Side-chain swaps in an antibody Fv against an Actinoplanes anti-sigma factor antagonist

The target is an anti-sigma factor antagonist from Actinoplanes, or possibly one domain of it: MIELSAGPAGVTRVSVTGEIDMDSSDELAAALRDAAERAGTRTVVVDFAGVTFCDSSGIRVLDEAYALTARRRIALQLVRVQPQVRRVLEIVGMTALLTHA

The starting Fv, numbered sequentially along each of its heavy and light chains, is: VH: DVQLQESGPSLVKPSQTLSLTCSVTGDSITLLDWSWIRKFPGNRLEYMGYVNNNGKTYYNPSLKSRISITRDTSKNQYYLDLNSVTTEDTATYYCANKILLYWGQGTLVTVSA VL: DIVLTQSPATLSVTPGNSVSLSCRASQSIKHGLHWYQQKSHESPRLLIKFVDNLLSGIPSRFSGSGSGTDFTLSINSVETEDFGMYFCQQNKSFVLTFGGGTKLEIK

This is the structural model for those sequences.
Amino acid sequence: MIELSAGPAGVTRVSVTGEIDMDSSDELAAALRDAAERAGTRTVVVDFAGVTFCDSSGIRVLDEAYALTARRRIALQLVRVQPQVRRVLEIVGMTALLTHA
Amino acid sequence: DVQLQESGPSLVKPSQTLSLTCSVTGDSITLLDWSWIRKFPGNRLEYMGYVNNNGKTYYNPSLKSRISITRDTSKNQYYLDLNSVTTEDTATYYCANKILLYWGQGTLVTVSA
Amino acid sequence: DIVLTQSPATLSVTPGNSVSLSCRASQSIKHGLHWYQQKSHESPRLLIKFVDNLLSGIPSRFSGSGSGTDFTLSINSVETEDFGMYFCQQNKSFVLTFGGGTKLEIK
Repeated sequence: MIELSAGPAGVTRVSVTGEIDMDSSDELAAALRDAAERAGTRTVVVDFAGVTFCDSSGIRVLDEAYALTARRRIALQLVRVQPQVRRVLEIVGMTALLTHA
Repeated sequence: DVQLQESGPSLVKPSQTLSLTCSVTGDSITLLDWSWIRKFPGNRLEYMGYVNNNGKTYYNPSLKSRISITRDTSKNQYYLDLNSVTTEDTATYYCANKILLYWGQGTLVTVSA
Repeated sequence: DIVLTQSPATLSVTPGNSVSLSCRASQSIKHGLHWYQQKSHESPRLLIKFVDNLLSGIPSRFSGSGSGTDFTLSINSVETEDFGMYFCQQNKSFVLTFGGGTKLEIK
């Protein structure tokens, strides 16, 4: 389940729950694109507290979103990442998303 | 560091099953998704499929009736089985993680009578 | 399936000169295009992800550009270590597909 909400000035929050795999990752991709395209957004904060599992399909979506938000000068950050998901991100070299979390 | 190494026969007869092993060191295979890729004579690369870190499998439709990817978490290995091979399955086979960052060295498998 | 067409098939260059390699997709893949180098007797090596994002440790003489269907890998001042095969690859949709490759060889 994925929900967008407005945060403090310039922040759009994306709340994610459940497992992220090839069957569900397109929904995450759409939500991150919508968040980055919302007028006035300068930072997208993705709350991963409800994410119990993320495979390479989810990794692809996050990596793509990071590249695209960087081109638009929008910051992308993950917060509240569970230990098992954090370990996966570290192994694949995506620690930039975890900075400031 | 994650490292991958393919092993298995270098020669397989037509109609048999091609079976390969990928041995993974440096971390548990339950953390990443693992794939098989092959490179044909003439340098064409084909993505064969993968198993995700929850054990769910996704196969190239062109191979779906013939391919099986499995893993043994106690041995930190995952496997390719390709059924009913023909000479057109002759290729260098690579194991790699699904995002194609870590690759094995590749193993040439020749299918010949 | 998304077909990737690379051109030229072979590119001969004198070290020190610059080159551009083309990859064209059969349908839009937006920014979902990656570049690999494969030297003789080696596994493919990821150079660039998402069109223009160089991996750590890749020399800055490599760069990428494009979007949608037309993509370019550029190598400024080719060095002797750069000769080999170059493949583009898309991950916009499963199944992942590769281009046919461009061989970069010494002139």

All structures and outcomes here are computed predictions, judged at the binding interface, and none is measured.

The first variant combines heavy N53Y with light H31G. Heavy Asn53 rests against target Phe53 and Asp55, and light His31 against target Arg71. The modelled interface deteriorates. No reliable pose emerges, so contacts cannot explain why.

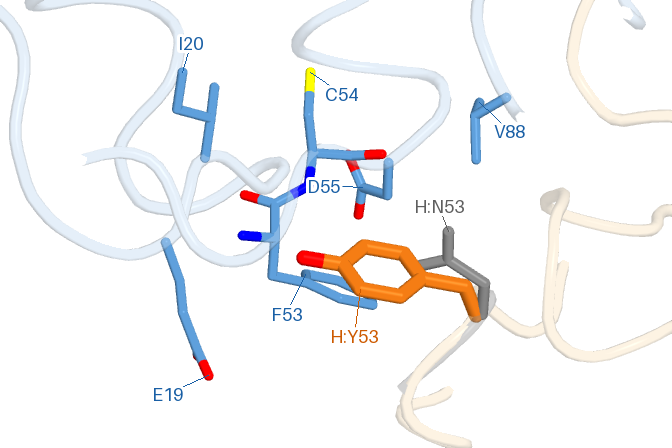
Heavy N53Y is overlaid on the earlier pose near target Phe53 and Asp55, with the old side chain gray, the new one orange and target residues blue. Dashes in these pictures mark polar contacts in a single prediction; some don't hold up in repeat predictions, and the text doesn't count them.

Heavy Y58R replaces a tyrosine that lies against target Met22. Relative to the starting design, the modelled interface deteriorates. The variant cannot be placed with confidence, leaving the cause open.

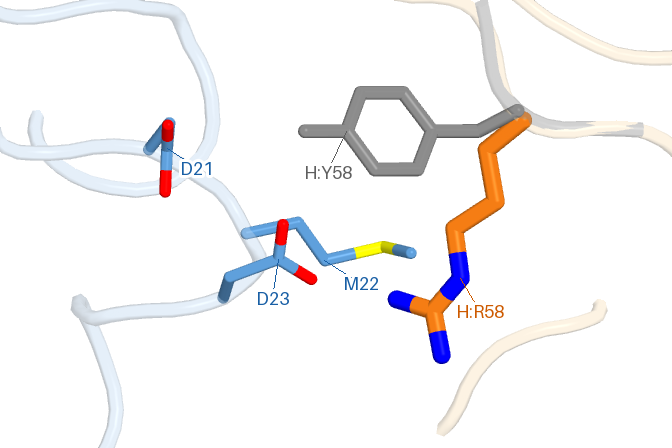
Heavy Y58R is overlaid on the earlier pose beside target Asp21, Met22 and Asp23.

Heavy I99N and light H31F/N91D alter residues that touch target Val92, Arg71 and Arg60, respectively. The modelled interface improves, and this variant becomes the running best. Light Asp91 forms a salt bridge and a backbone hydrogen bond with target Arg60, light Phe31 meets target Leu68, and heavy Asn99 makes only glancing contact. The new charge pair is a plausible cause, though no swap is isolated.

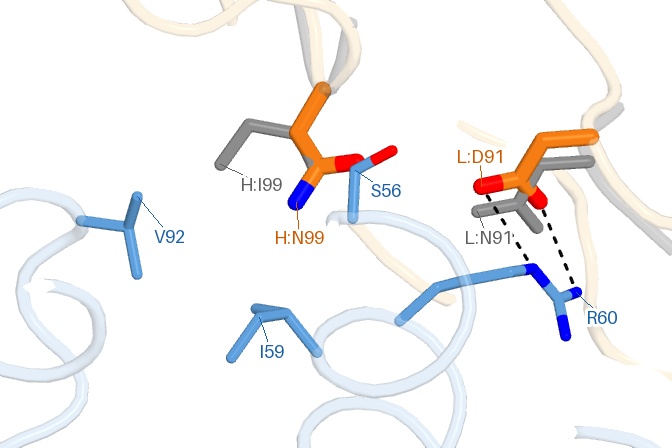
Light N91D and heavy I99N appear with target Ser56, Ile59, Arg60 and Val92.

Heavy D33Q/N54K changes an aspartate that hydrogen-bonds to the side chain and backbone of target Ser56, close to target Asp55, and an asparagine touching target Phe53. The modelled interface deteriorates sharply, and no dependable pose is found. The aspartate's hydrogen bonds may be worth more than relief from the neighbouring negative charge.

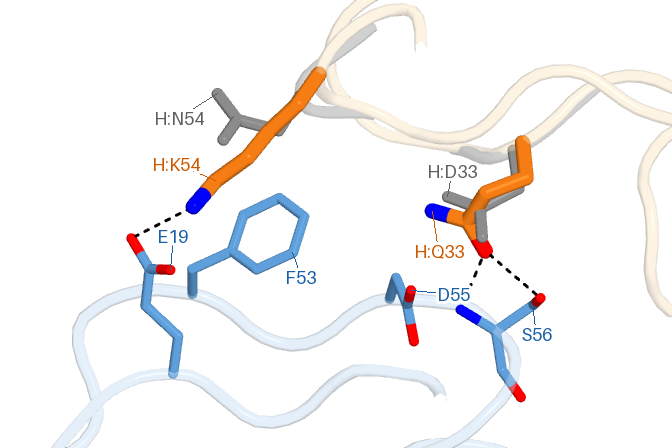
Heavy D33Q/N54K is shown with target Glu19, Phe53, Asp55 and Ser56.

Heavy S28A/N54K pairs the same lysine swap beside target Phe53 with replacement of a serine that has no lasting contact. The modelled interface improves, and both swaps are kept. Heavy Lys54 still touches Phe53 and adds a salt bridge to target Glu19, while heavy Ala28 grazes target Ile91. Lysine probably suits a site with a ring beside an acid, which casts suspicion on heavy D33Q in the previous variant.

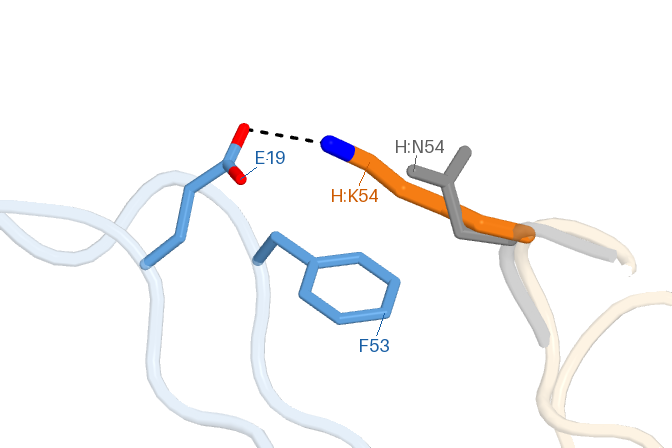
Heavy N54K is shown beside target Glu19 and Phe53.

In heavy N53V/K98N, the outgoing asparagine contacts target Phe53 and Asp55, and the lysine contacts target Ser56. The modelled interface improves, making this the running best. Heavy Val53 lies against Phe53, heavy Asn98 hydrogen-bonds to Ser56, and heavy Asn99 gains a bond to that serine's backbone. A nonpolar partner for the ring and polar partners for the serine may both contribute.

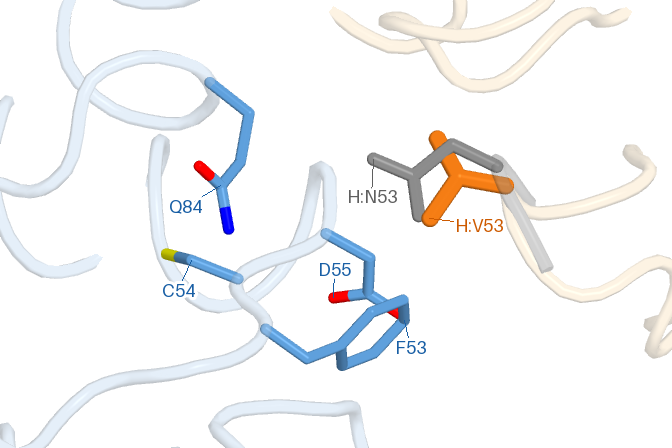
Heavy N53V appears among target Phe53, Cys54, Asp55 and Gln84.

Heavy N97I and light G32E replace residues that only brush target Val92 and Arg60, respectively. A large deterioration of the modelled interface follows. Heavy Ile97 adds no contact, light Glu32 presses against target Glu64, and heavy Asn99 loses its bond to target Ser56. Repulsion between the two glutamates is a likely contributor.

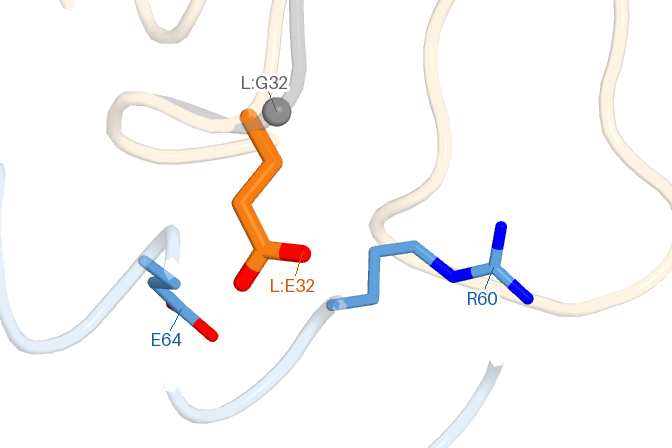
Light G32E is drawn with target Arg60 and Glu64.

Heavy Y50L exchanges a tyrosine resting on target Met22 for a smaller side chain. The modelled interface deteriorates markedly. The leucine keeps no consistent contact with the target, suggesting that the ring's reach matters and nonpolar character alone is insufficient.

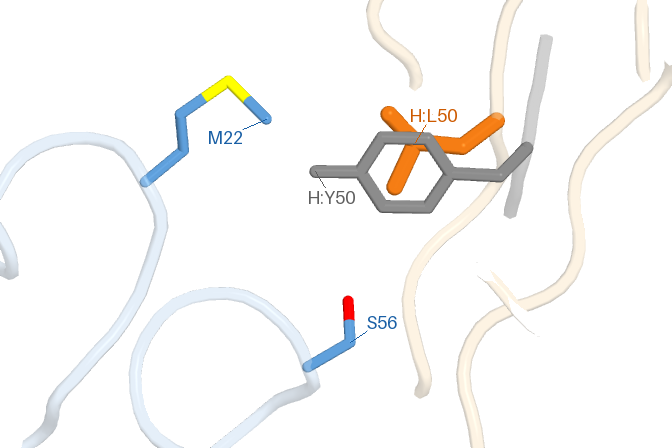
Heavy Y50L is shown near target Met22 and Ser56.

Heavy D33H and light D91Q remove the aspartates bonded to target Ser56 and Arg60, respectively. The modelled interface deteriorates steeply. Without a trustworthy pose, disruption of these two polar sites is only a reasonable guess.

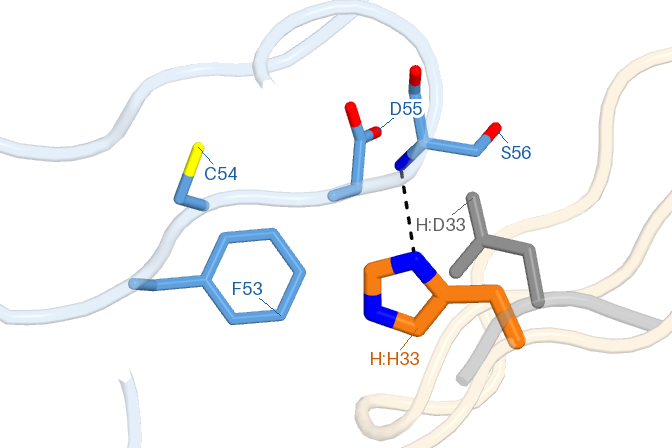
Heavy D33H appears with target Phe53, Cys54, Asp55 and Ser56.

Heavy D33Y/Y58W enlarges the residues that hydrogen-bond to target Ser56 and lean on target Met22. Here the modelled interface deteriorates greatly. Heavy Tyr33 touches Ser56 without hydrogen-bonding to it, heavy Asn99 also loses its bond there, and heavy Trp58 scarcely reaches Met22. Contacts gained elsewhere apparently fail to make up for the thinner network around the serine.

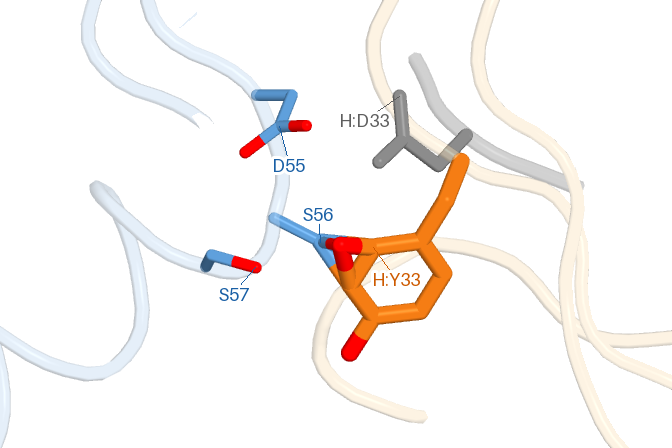
Heavy D33Y is drawn beside target Asp55, Ser56 and Ser57.

Heavy V53W puts a large ring in place of the valine on target Phe53. The modelled interface is essentially unchanged in quality, so valine stays. Tryptophan spreads across target Phe53, Cys54, Asp55, Gln84 and Val88 and hydrogen-bonds to the Cys54 backbone. However, heavy Leu31 and Tyr102 lose their packing against target Ile91, which may cancel the gain.

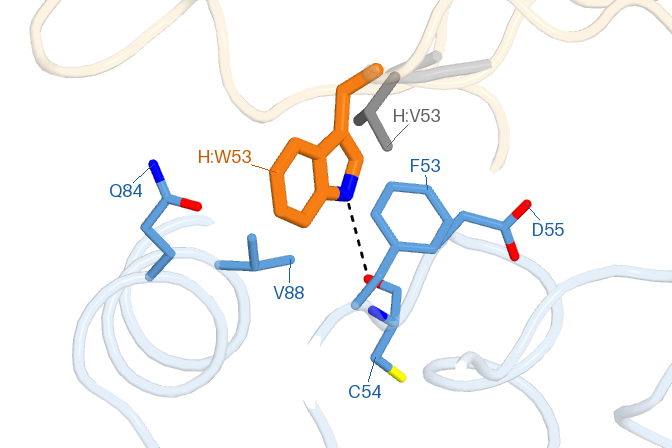
Heavy V53W is shown among target Phe53, Cys54, Asp55, Gln84 and Val88.

Heavy K56Y comes with light F31Y/D91A. Heavy Lys56 and light Asp91 form salt bridges with target Asp23 and Arg60, respectively, and light Phe31 now lies against target Arg71. The modelled interface deteriorates. Light Tyr31 preserves its contact, but heavy Tyr56 finds no stable partner and light Ala91 hardly meets Arg60. Losing the charge pairs is the likeliest explanation.

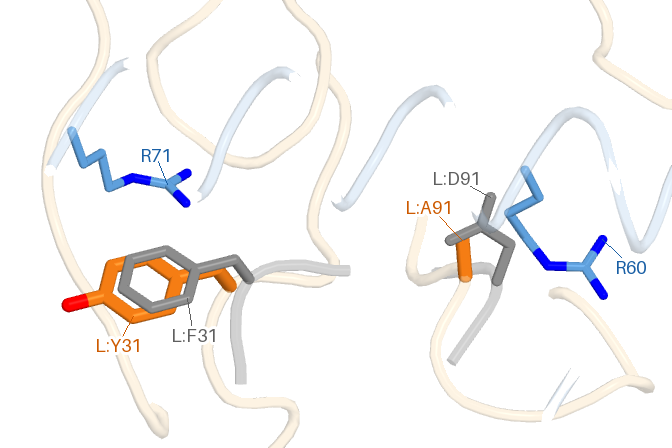
Light F31Y/D91A appears with target Arg60 and Arg71.

Heavy Y58R returns alongside light N53V. The tyrosine touches target Met22, whereas the asparagine has no regular partner. The modelled interface improves, and both swaps enter the running best. Heavy Arg58 retains Met22, light Val53 reaches target Ala67, and heavy Asn99 settles against target Ser56 and Ile59, although polar links to target Asp23 and Asp55 disappear. Since heavy Y58R alone is unfavorable in the starting design, the valine's nonpolar contact may be responsible, but the background has also changed.

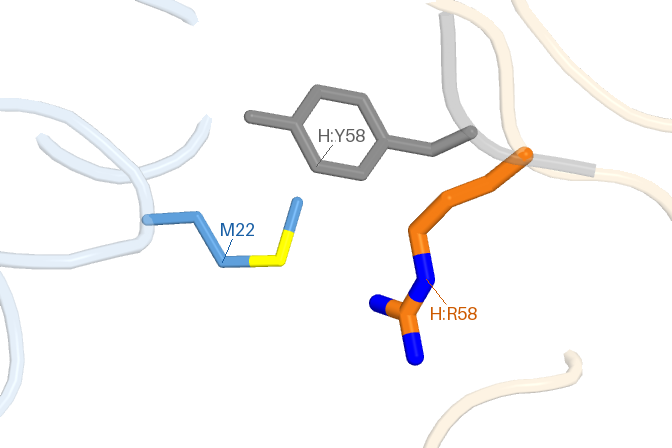
Heavy Y58R is shown next to target Met22.

Light K92R exchanges one positive residue for another at a position that skims target Arg60. The modelled interface holds level, and the swap is not kept. Arginine makes the same marginal contact, probably too little to matter.

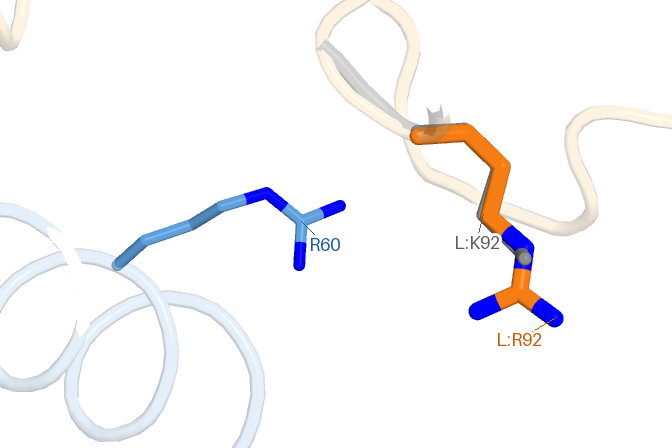
Light K92R is drawn near target Arg60.

Heavy D27F/L101F replaces an aspartate salt-bridged to target Arg87 and a leucine touching target Val92. The modelled interface deteriorates. Heavy Phe27 lies against target Val88 and Ile91, and heavy Phe101 stays on Val92. The added nonpolar contact seems not to repay the lost salt bridge, though either swap could be at fault.

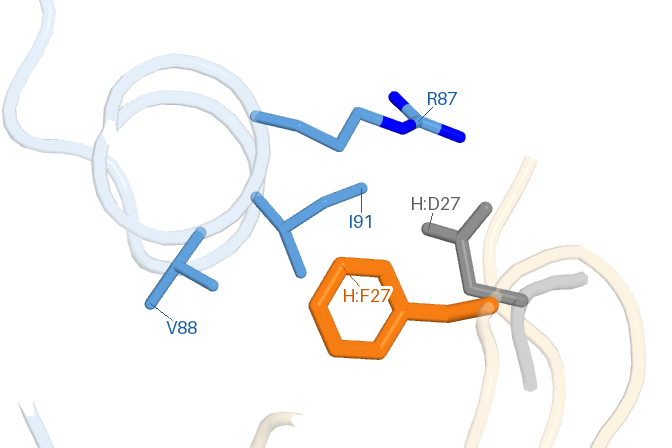
Heavy D27F appears with target Arg87, Val88 and Ile91.

Heavy D27Y with light F50I changes the same partner of target Arg87, together with a ring spanning target Arg60, Asp63, Glu64 and Ala67. The modelled interface deteriorates severely. Heavy Tyr27 trades the salt bridge for contact with target Ile91, light Ile50 no longer covers Arg60 or Asp63, and light Val53 loses Ala67. A broad ring plausibly fits this helical face better than a branched side chain, although the two swaps' effects cannot be separated.

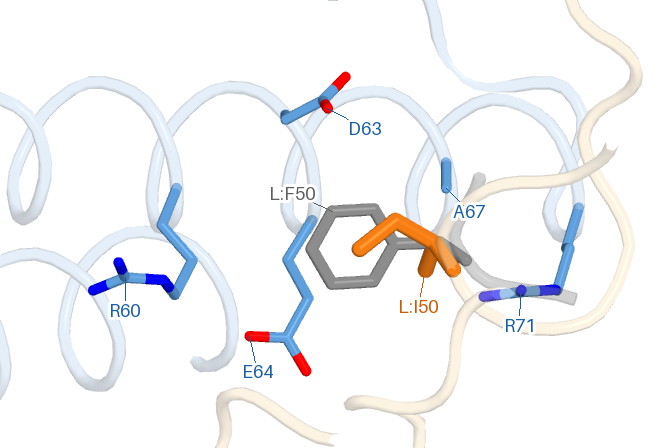
Light F50I is shown against target Arg60, Asp63, Glu64, Ala67 and Arg71.

Heavy N52M replaces an asparagine that, in the running best, has no persistent target contact. The modelled interface improves, and the swap is carried forward. The methionine only grazes target Met22, so the contacts do little to explain the gain.

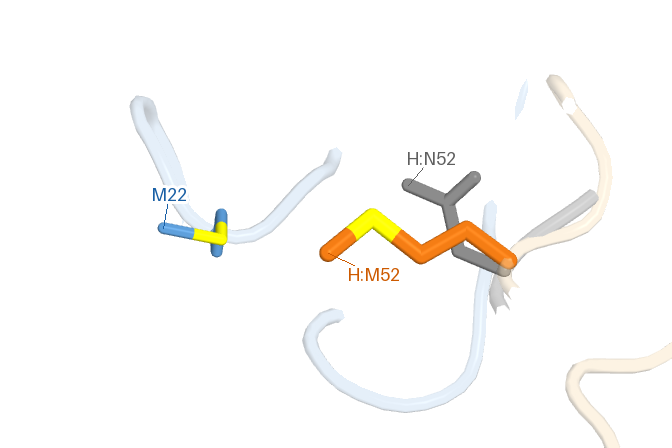
Heavy N52M is drawn beside target Met22.

Heavy D33L and light F31E replace the aspartate bonded to target Ser56 and the ring against target Arg71. The modelled interface deteriorates sharply, with no credible pose. Leucine's side chain cannot supply the aspartate's hydrogen bonds, a likely cost, though the glutamate may contribute too.

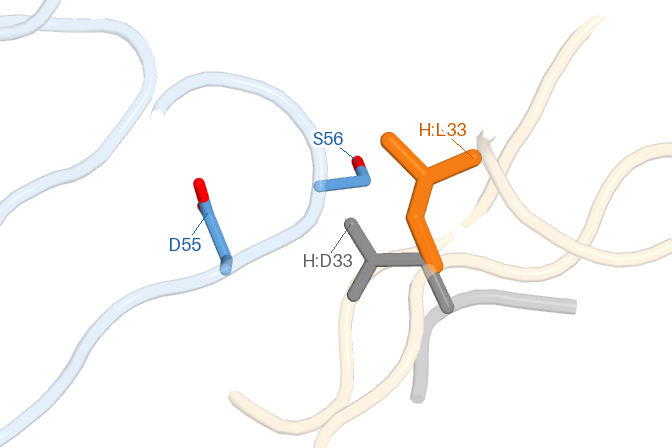
Heavy D33L appears with target Asp55 and Ser56.

The overall best design carries heavy S28A/N52M/N53V/N54K/Y58R/K98N/I99N and light H31F/N53V/N91D. Its modelled interface is confidently placed and greatly improved over the start. Its sequence is: VH: DVQLQESGPSLVKPSQTLSLTCSVTGDAITLLDWSWIRKFPGNRLEYMGYVMVKGKTRYNPSLKSRISITRDTSKNQYYLDLNSVTTEDTATYYCANNNLLYWGQGTLVTVSA VL: DIVLTQSPATLSVTPGNSVSLSCRASQSIKFGLHWYQQKSHESPRLLIKFVDVLLSGIPSRFSGSGSGTDFTLSINSVETEDFGMYFCQQDKSFVLTFGGGTKLEIK

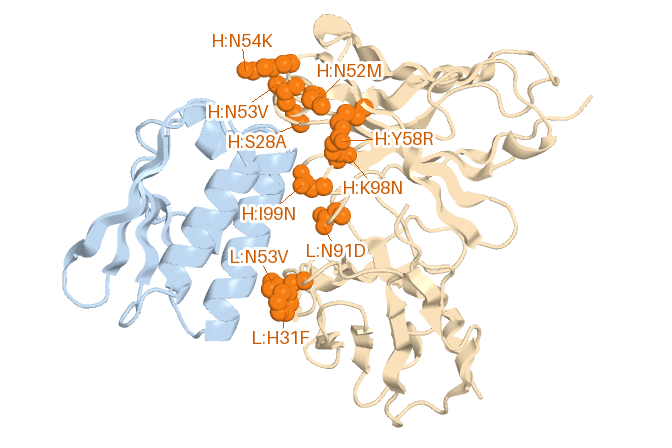
The whole final complex is shown with the target pale blue, the binder pale orange and side chains that differ from the start as orange spheres.

The predictions favor short polar side chains around target Ser56, supplied by heavy Asp33, Asn98 and Asn99. They also favor complementary charges: light Asp91 with target Arg60, heavy Lys54 with target Glu19, and the unvaried light Lys49 and Asp52 with target Asp63 and Arg71. Nonpolar contact comes from heavy Val53 on target Phe53, and from heavy Leu31, Leu32, Leu101 and Tyr102 over target Val88, Ile91 and Val92. Light Phe31, Phe50 and Val53 cover the target's helical face from Arg60 to Arg71. In the heavy chain, single swaps favor tyrosine over leucine at position 50 and methionine over asparagine at 52.

The predictions argue against replacing heavy Asp33, placing an acid beside target Glu64, shrinking light Phe50, or giving up the acids at heavy 27 and light 91, although each warning rests on combined swaps. Extra bulk alone brings no predicted benefit at heavy 53, where a small nonpolar side chain serves about as well as tryptophan.